# Changing a nanobody against the RPRD1A CID domain

The target is the CID domain of human Regulation of nuclear pre-mRNA domain-containing protein 1A (RPRD1A). The site is a mostly helical surface with a short stretch of loop.

Target sequence: SAFSEAALEKKLSELSNSQQSVQTLSLWLIHHRKHSRPIVTVWERELRKAKPNRKLTFLYLANDVIQNSKRKGPEFTKDFAPVIVEAFKHVSSETDESCKKHLGRVLSIWEERSVYENDVLEQLKQALYGDK

Starting nanobody: QVQLVESGGGLVQAGGSLRLSCAASGLTDDLQTTAWFRRAPGKEREFVAAIQWDGVKTYYADSVKGRFTISRDHAKNTVSLQMNSLRPEDTAVYYCAATEFYPLGTPSRERDYDYWGQGTRVTVSA

The predicted pose of the binder on its target:
Amino acid sequence: SAFSEAALEKKLSELSNSQQSVQTLSLWLIHHRKHSRPIVTVWERELRKAKPNRKLTFLYLANDVIQNSKRKGPEFTKDFAPVIVEAFKHVSSETDESCKKHLGRVLSIWEERSVYENDVLEQLKQALYGDK
Amino acid sequence: QVQLVESGGGLVQAGGSLRLSCAASGLTDDLQTTAWFRRAPGKEREFVAAIQWDGVKTYYADSVKGRFTISRDHAKNTVSLQMNSLRPEDTAVYYCAATEFYPLGTPSRERDYDYWGQGTRVTVSA
């Protein structure tokens, strides 16, 4: 279907923590990767509005998009980079120890697969664990 | 908050078959993946197979592809591992595991699994 910011807002409001829900939206976003900047902007805005128990799912979506889009082009890796550290910090501060455990697992995968350079990875670790 | 109970282990001759079951109870709505791992005597625990909790996608270690089938019975909240053409090398304690972590690619990292059963022993005789 056609991309619009309104369509994305609606899809994010319907996003659930199931693998099928996350994968379906991820595929749609990757299909529209030419719009990666507005996609990341809407994603970040809607993340901040989301209830705490939904914020981890937004990061799972970002993880799926960043990793699965690499073969298609650098757009999402590049456009998520300036916002992803603050997003991790935001979600970590808004949620509990279980969330930090899951985000730590995402970081370990990103490190293992060299998703981001070491400087970004260290900032992510600081955002997740350095806040006490 | 999630309990996993394995059953179906036993002694079987090479070439034979066994079916393992893993019953999940408790707060299972947030689970993303259920998997089987195994540990042979003197070896590290290794990935065998996994299934997405919604039943759509399955994953297998290369050593068991074509011989083992993982499946889910949604009504009984169980995950099964059908093991055919068993070899002595399949002798191990088999562990059911589950995670709320959303995997990308093959969900084979043992450290990503939050819940573990006690294990069921499978012995394959020559």

Residues are numbered sequentially along each chain, not by an antibody scheme. All structures and outcomes here are computed predictions, not laboratory measurements.

The site offers hydrophobic surface at Val22, Tyr60, Val106 and Ile109, polar groups such as Gln19 and Gln67, and charges including Asp64, Lys101, Arg105 and Glu112. The nanobody reaches it mainly through CDR3, its third binding loop. Each mutant is made from, and compared with, the best design so far, called the template.

## 1. Glu100Ser

Q: Glu100 in CDR3 only grazes the target's Tyr60 and His102. What happens with serine there?

A: The mutant is predicted to bind worse, and the template stays. No reliable binding pose emerges, and glutamate's faint contacts do not explain why.

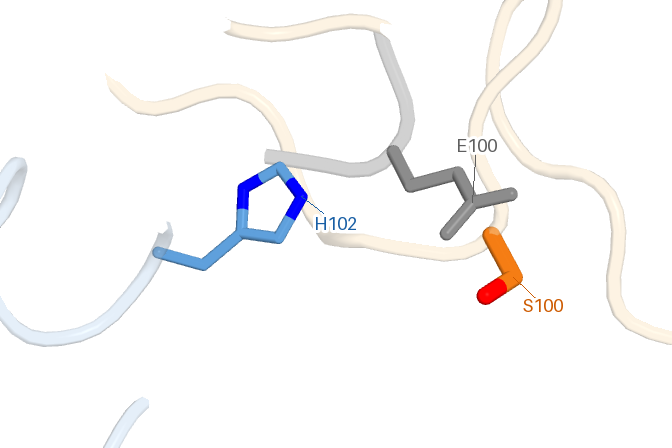
Glu100Ser near target His102, with the old side chain in gray, the new one in orange and the target's residues in blue. These views use one predicted model apiece and draw its polar contacts as dashes; the description keeps to bonds found in a majority of the models.

## 2. Tyr113Asp

Q: The binder's Tyr113 brushes target Arg105. How does a negatively charged aspartate fare?

A: This change is computed to be unfavorable and is dropped. The nanobody cannot be placed with confidence, perhaps because the tyrosine helps support CDR3 itself.

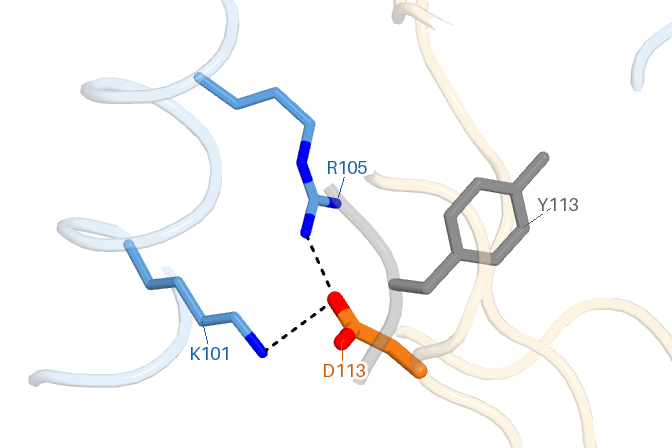
Tyr113Asp with target Lys101 and Arg105.

## 3. Tyr102Leu

Q: Tyr102 in CDR3 rests against target Gln19, Val22 and Tyr60 and hydrogen-bonds to Gln23 and Asp64. What does leucine do here?

A: It is predicted to bind far better and becomes the template. Leu102 keeps those packing partners and adds target Ser18. The tyrosine's hydrogen bonds disappear, as does one from binder Thr99 to target Arg105. A compact hydrophobic side chain may fit this patch better than a long aromatic one.

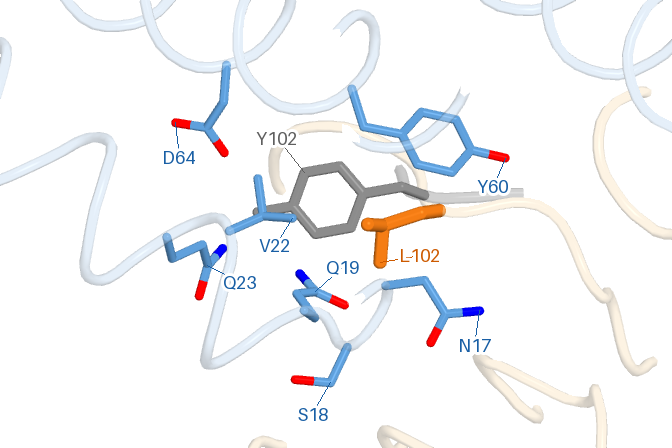
Tyr102Leu among target Ser18, Gln19, Val22, Gln23, Tyr60 and Asp64.

## 4. Leu104Thr

Q: The binder's Leu104 lies against target Asp64 and Gln67. What if it becomes threonine?

A: The change is predicted to improve binding and is carried forward. The pose shifts, bringing Thr104 against target Ile109 and Arg113. Binder Gln32 gains contacts with target Ser18 and Gln19, while binder Phe101 trades target His102 and Arg105 for Gln19. A smaller, more polar residue may let the loop settle differently.

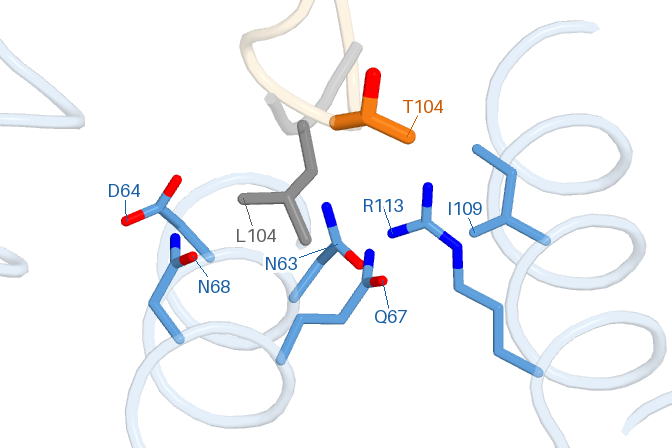
Leu104Thr with target Asp64, Gln67, Ile109 and Arg113.

## 5. Gln32His

Q: Gln32 in CDR1 hydrogen-bonds to the target backbone at Asn17 and Gln19 and touches Ser18. How does histidine compare?

A: Predicted binding is much weaker, so glutamine stays. The mutant has no dependable pose. A rigid ring probably cannot reach the target backbone as the flexible amide does.

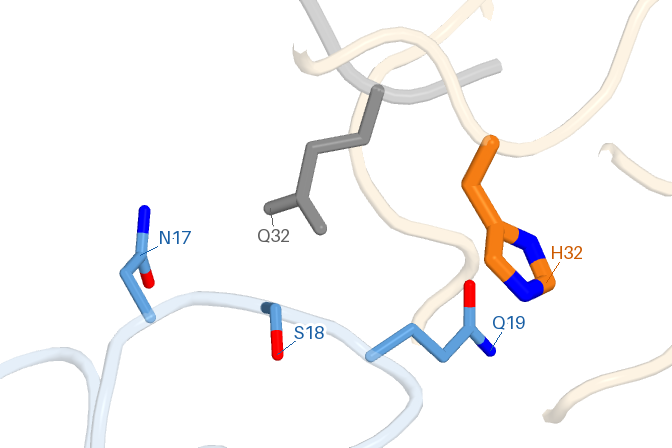
Gln32His beside target Asn17, Ser18 and Gln19.

## 6. Phe101Tyr

Q: The binder's Phe101 now sits against target Gln19, Val22 and Tyr60. What comes of adding tyrosine's hydroxyl?

A: It is predicted to impair binding and is not kept. Tyr101 hydrogen-bonds to target Asn63 but leaves Val22, and binder Arg109 loses its salt bridge to target Glu112. Accommodating the hydroxyl seems to cost more than the new bond returns.

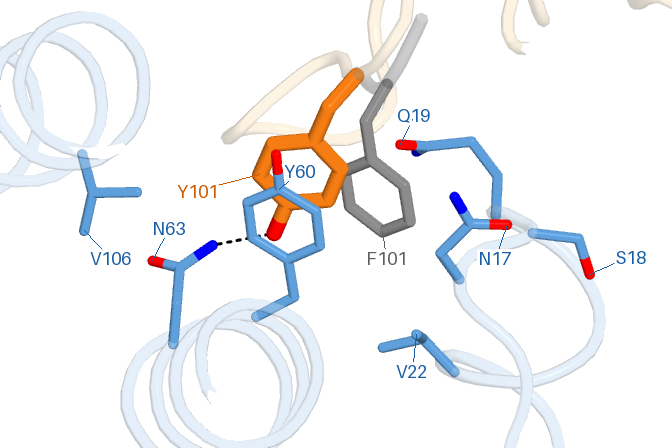
Phe101Tyr with target Gln19, Val22, Tyr60 and Asn63.

## 7. Pro103Phe

Q: Pro103 in CDR3 contacts target Arg105, Val106 and Ile109, and its backbone hydrogen-bonds to Asn63. What happens with phenylalanine?

A: The change is computed to be strongly unfavorable, and the template stands. The pose shifts, leaving Phe103 with only a backbone hydrogen bond to target Gln19. The ring may be too bulky for the space proline occupies.

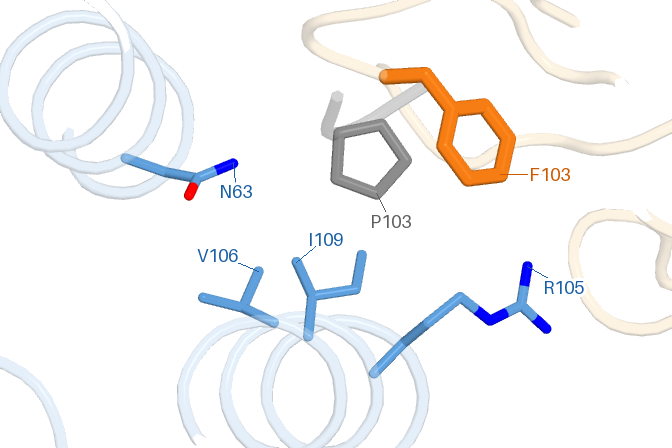
Pro103Phe near target Asn63, Arg105, Val106 and Ile109.

## 8. Leu102Tyr

Q: In the current template, Leu102 makes a backbone hydrogen bond to target Gln19. What if tyrosine returns?

A: The prediction is that it probably binds worse, so leucine remains. Tyr102 recovers its original contacts, including hydrogen bonds to target Gln23 and Asp64, but binder Gln32 and Phe101 lose contacts around target Ser18 and Gln19. This tentatively supports a preference for the smaller leucine.

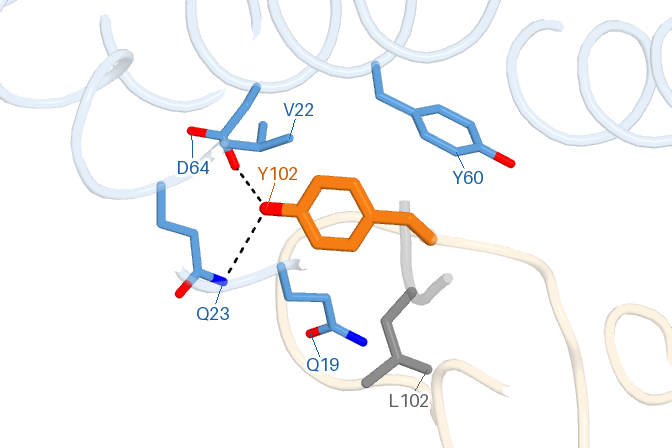
Leu102Tyr among target Gln19, Val22, Gln23, Tyr60 and Asp64.

## 9. Asp112Glu

Q: The binder's Asp112 leans on target Arg105 and hydrogen-bonds to it through its own backbone. What does the longer glutamate do?

A: This mutant is predicted to bind far more weakly and is set aside. The backbone bond survives, but the packing goes, as does the salt bridge from binder Asp114 to target Lys101. Binder Arg109 also ends up near the like-charged target Arg113. The extra length appears to disturb a network of charges.

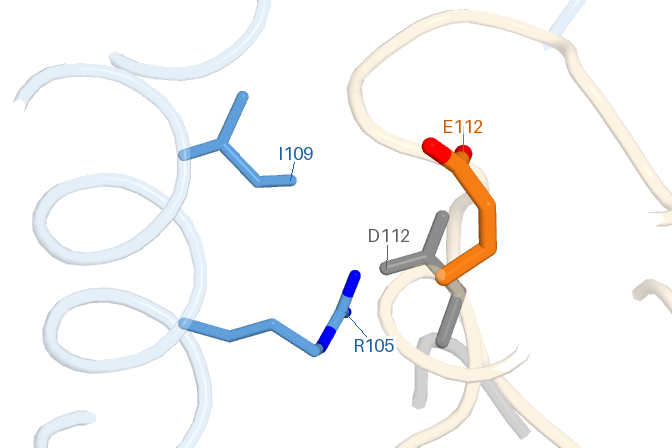
Asp112Glu with target Arg105 and Ile109.

## 10. Leu102Pro

Q: The binder's Leu102 uses its backbone to bond with target Gln19. How does proline fare there?

A: It is predicted to impair binding severely, and leucine stays. No convincing pose is found. Proline lacks a backbone NH and restricts the loop's shape, either of which could be responsible.

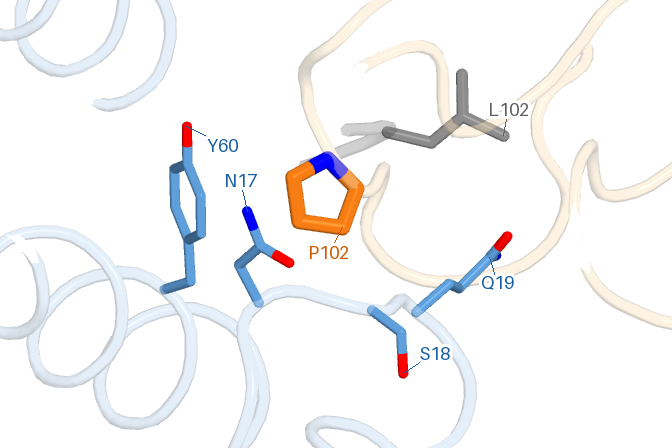
Leu102Pro beside target Asn17, Ser18, Gln19 and Tyr60.

## 11. Asp54Glu

Q: Asp54 in CDR2 has only a glancing contact with target Ser18. What follows from making it glutamate?

A: Predicted binding is about the same, and the template is unchanged. Glu54 makes no lasting contact with the target, suggesting a peripheral position.

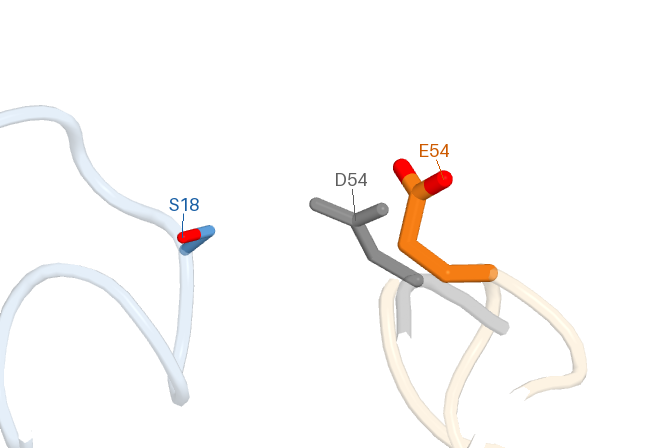
Asp54Glu near target Ser18.

## 12. Pro103Asn

Q: The binder's Pro103 still touches target Arg105, Val106 and Ile109, with a backbone bond to Asn63. What happens with asparagine?

A: The mutant is predicted to bind more tightly and becomes the template. The Asn103 backbone hydrogen-bonds to target Gln19, and binder Phe101 moves onto target His102, Arg105 and Val106. Phenylalanine at 103 makes that backbone bond too, so the likelier benefit is a small polar residue leaving room for Phe101.

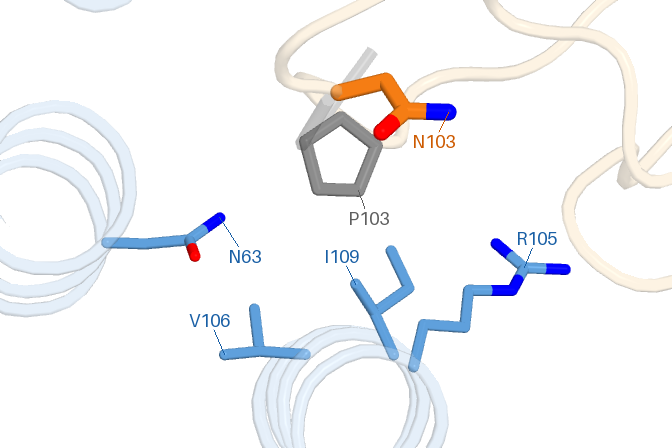
Pro103Asn near target Asn63, Arg105, Val106 and Ile109.

## 13. Phe101Tyr

Q: The binder's Phe101 is now surrounded by target Tyr60, His102, Arg105, Val106 and Ile109. How does tyrosine do in this setting?

A: It is computed to be highly unfavorable and is discarded. With no trustworthy pose, the reason is uncertain, but this largely hydrophobic pocket may have no good place for a hydroxyl.

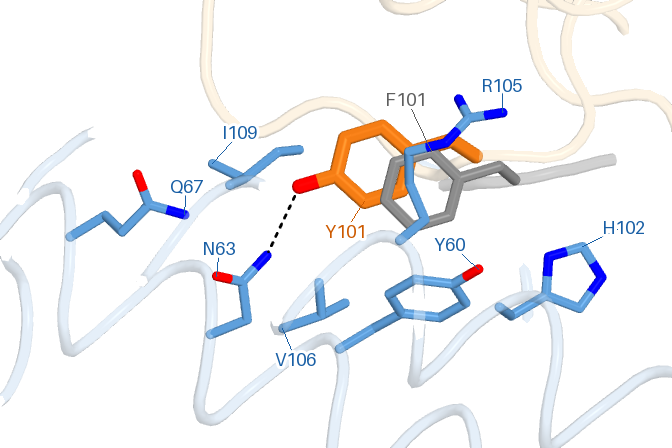
Phe101Tyr among target Tyr60, His102, Arg105, Val106 and Ile109.

## 14. Asn103Leu

Q: The binder's Asn103 meets target Gln19 through a backbone hydrogen bond. What does the similarly sized leucine do?

A: It is predicted to bind worse, so asparagine stays. The backbone bond persists and CDR2 gains contacts, but binder Phe101 loses target Tyr60, Val106 and Ile109. A hydrophobic neighbor may keep that ring from seating fully.

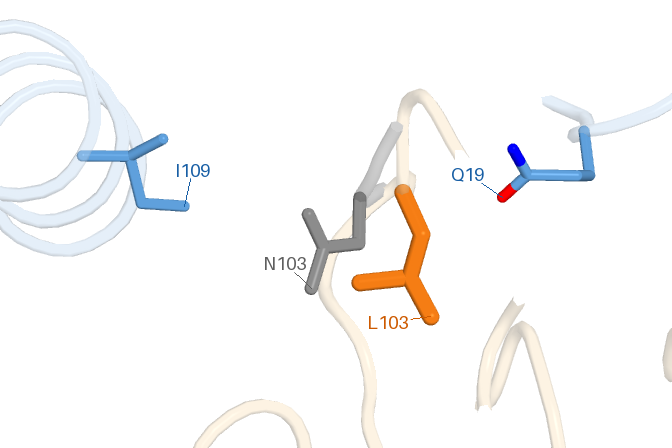
Asn103Leu with target Gln19 and Ile109.

## 15. Glu100Ser

Q: The binder's Glu100 still just skims target Tyr60 and His102. What does serine do in the current template?

A: This time the change is computed to be roughly neutral, and it is not adopted. Ser100 hydrogen-bonds to target His102, while binder Thr104 exchanges bonds to target Asp64 and Asn68 for one to Gln67. Gains and losses may cancel, and the contrast with mutant 1 suggests that the surrounding loop matters.

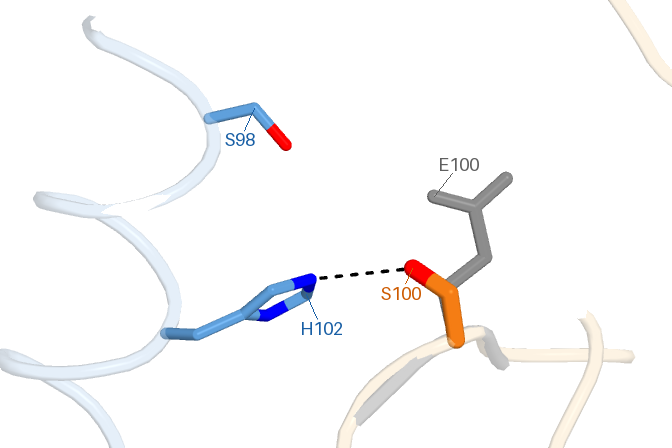
Glu100Ser beside target Ser98 and His102.

## 16. Phe101Leu

Q: The binder's Phe101 nestles among target Tyr60, His102, Arg105, Val106 and Ile109. What if leucine takes its place?

A: The mutant is predicted to bind much worse, and phenylalanine is retained. No clear pose emerges. Given the tyrosine results too, the pocket seems to favor a broad, flat ring without a polar tip.

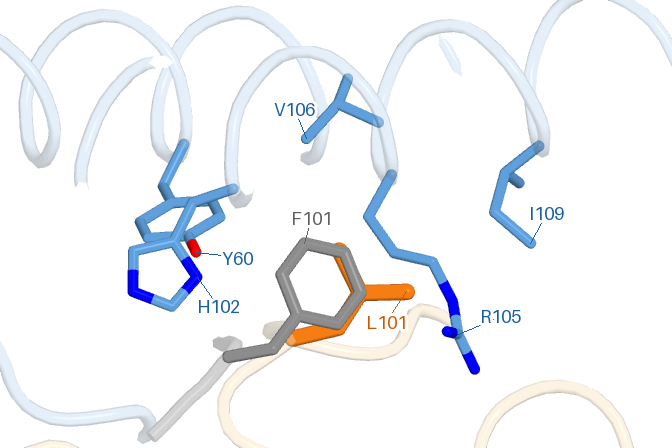
Phe101Leu among target Tyr60, His102, Arg105, Val106 and Ile109.

## The resulting design

The best design carries Tyr102Leu, Pro103Asn and Leu104Thr. It is predicted to bind far better than the starting nanobody, and its interface is modelled with confidence.

Final sequence: QVQLVESGGGLVQAGGSLRLSCAASGLTDDLQTTAWFRRAPGKEREFVAAIQWDGVKTYYADSVKGRFTISRDHAKNTVSLQMNSLRPEDTAVYYCAATEFLNTGTPSRERDYDYWGQGTRVTVSA

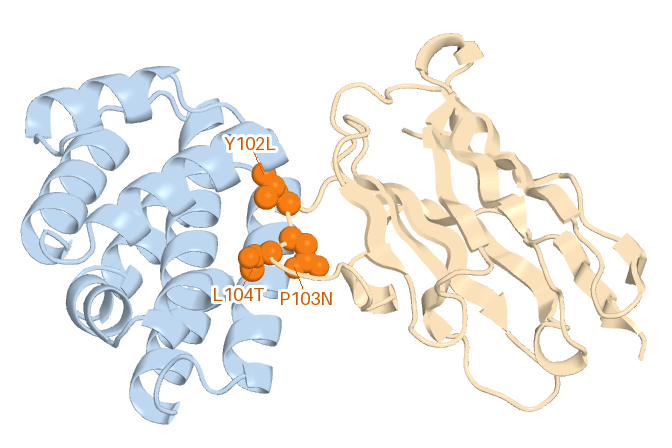
The whole final complex, with the target in pale blue, the binder in pale orange and the side chains that differ from the start as orange spheres.

## What this target wants

The predictions favor two hydrophobic anchors in CDR3. Phenylalanine at 101 fills the pocket formed by target Tyr60, His102, Arg105, Val106 and Ile109, while leucine at 102 covers target Ser18, Gln19, Val22 and Tyr60. Small polar residues are favored next to them: asparagine at 103, and threonine at 104, which in the final model hydrogen-bonds to target Asp64 and Asn68.

Around this core, the favored design matches charges. Binder Arg109 and Arg111 pair with target Glu112, and binder Asp114 pairs with target Lys101 and Arg105, though no mutant tests these binder residues directly. The predictions also favor keeping the binder's short Asp112 against target Arg105, and its Gln32 on the backbone of target Asn17.

On the binder, they argue against tyrosine or leucine at 101, proline or tyrosine at 102, and bulky hydrophobic residues at 103. Even the modest-looking Gln32His and Asp112Glu carry large predicted penalties, and Tyr113Asp warns that a residue with little target contact is not always free to change.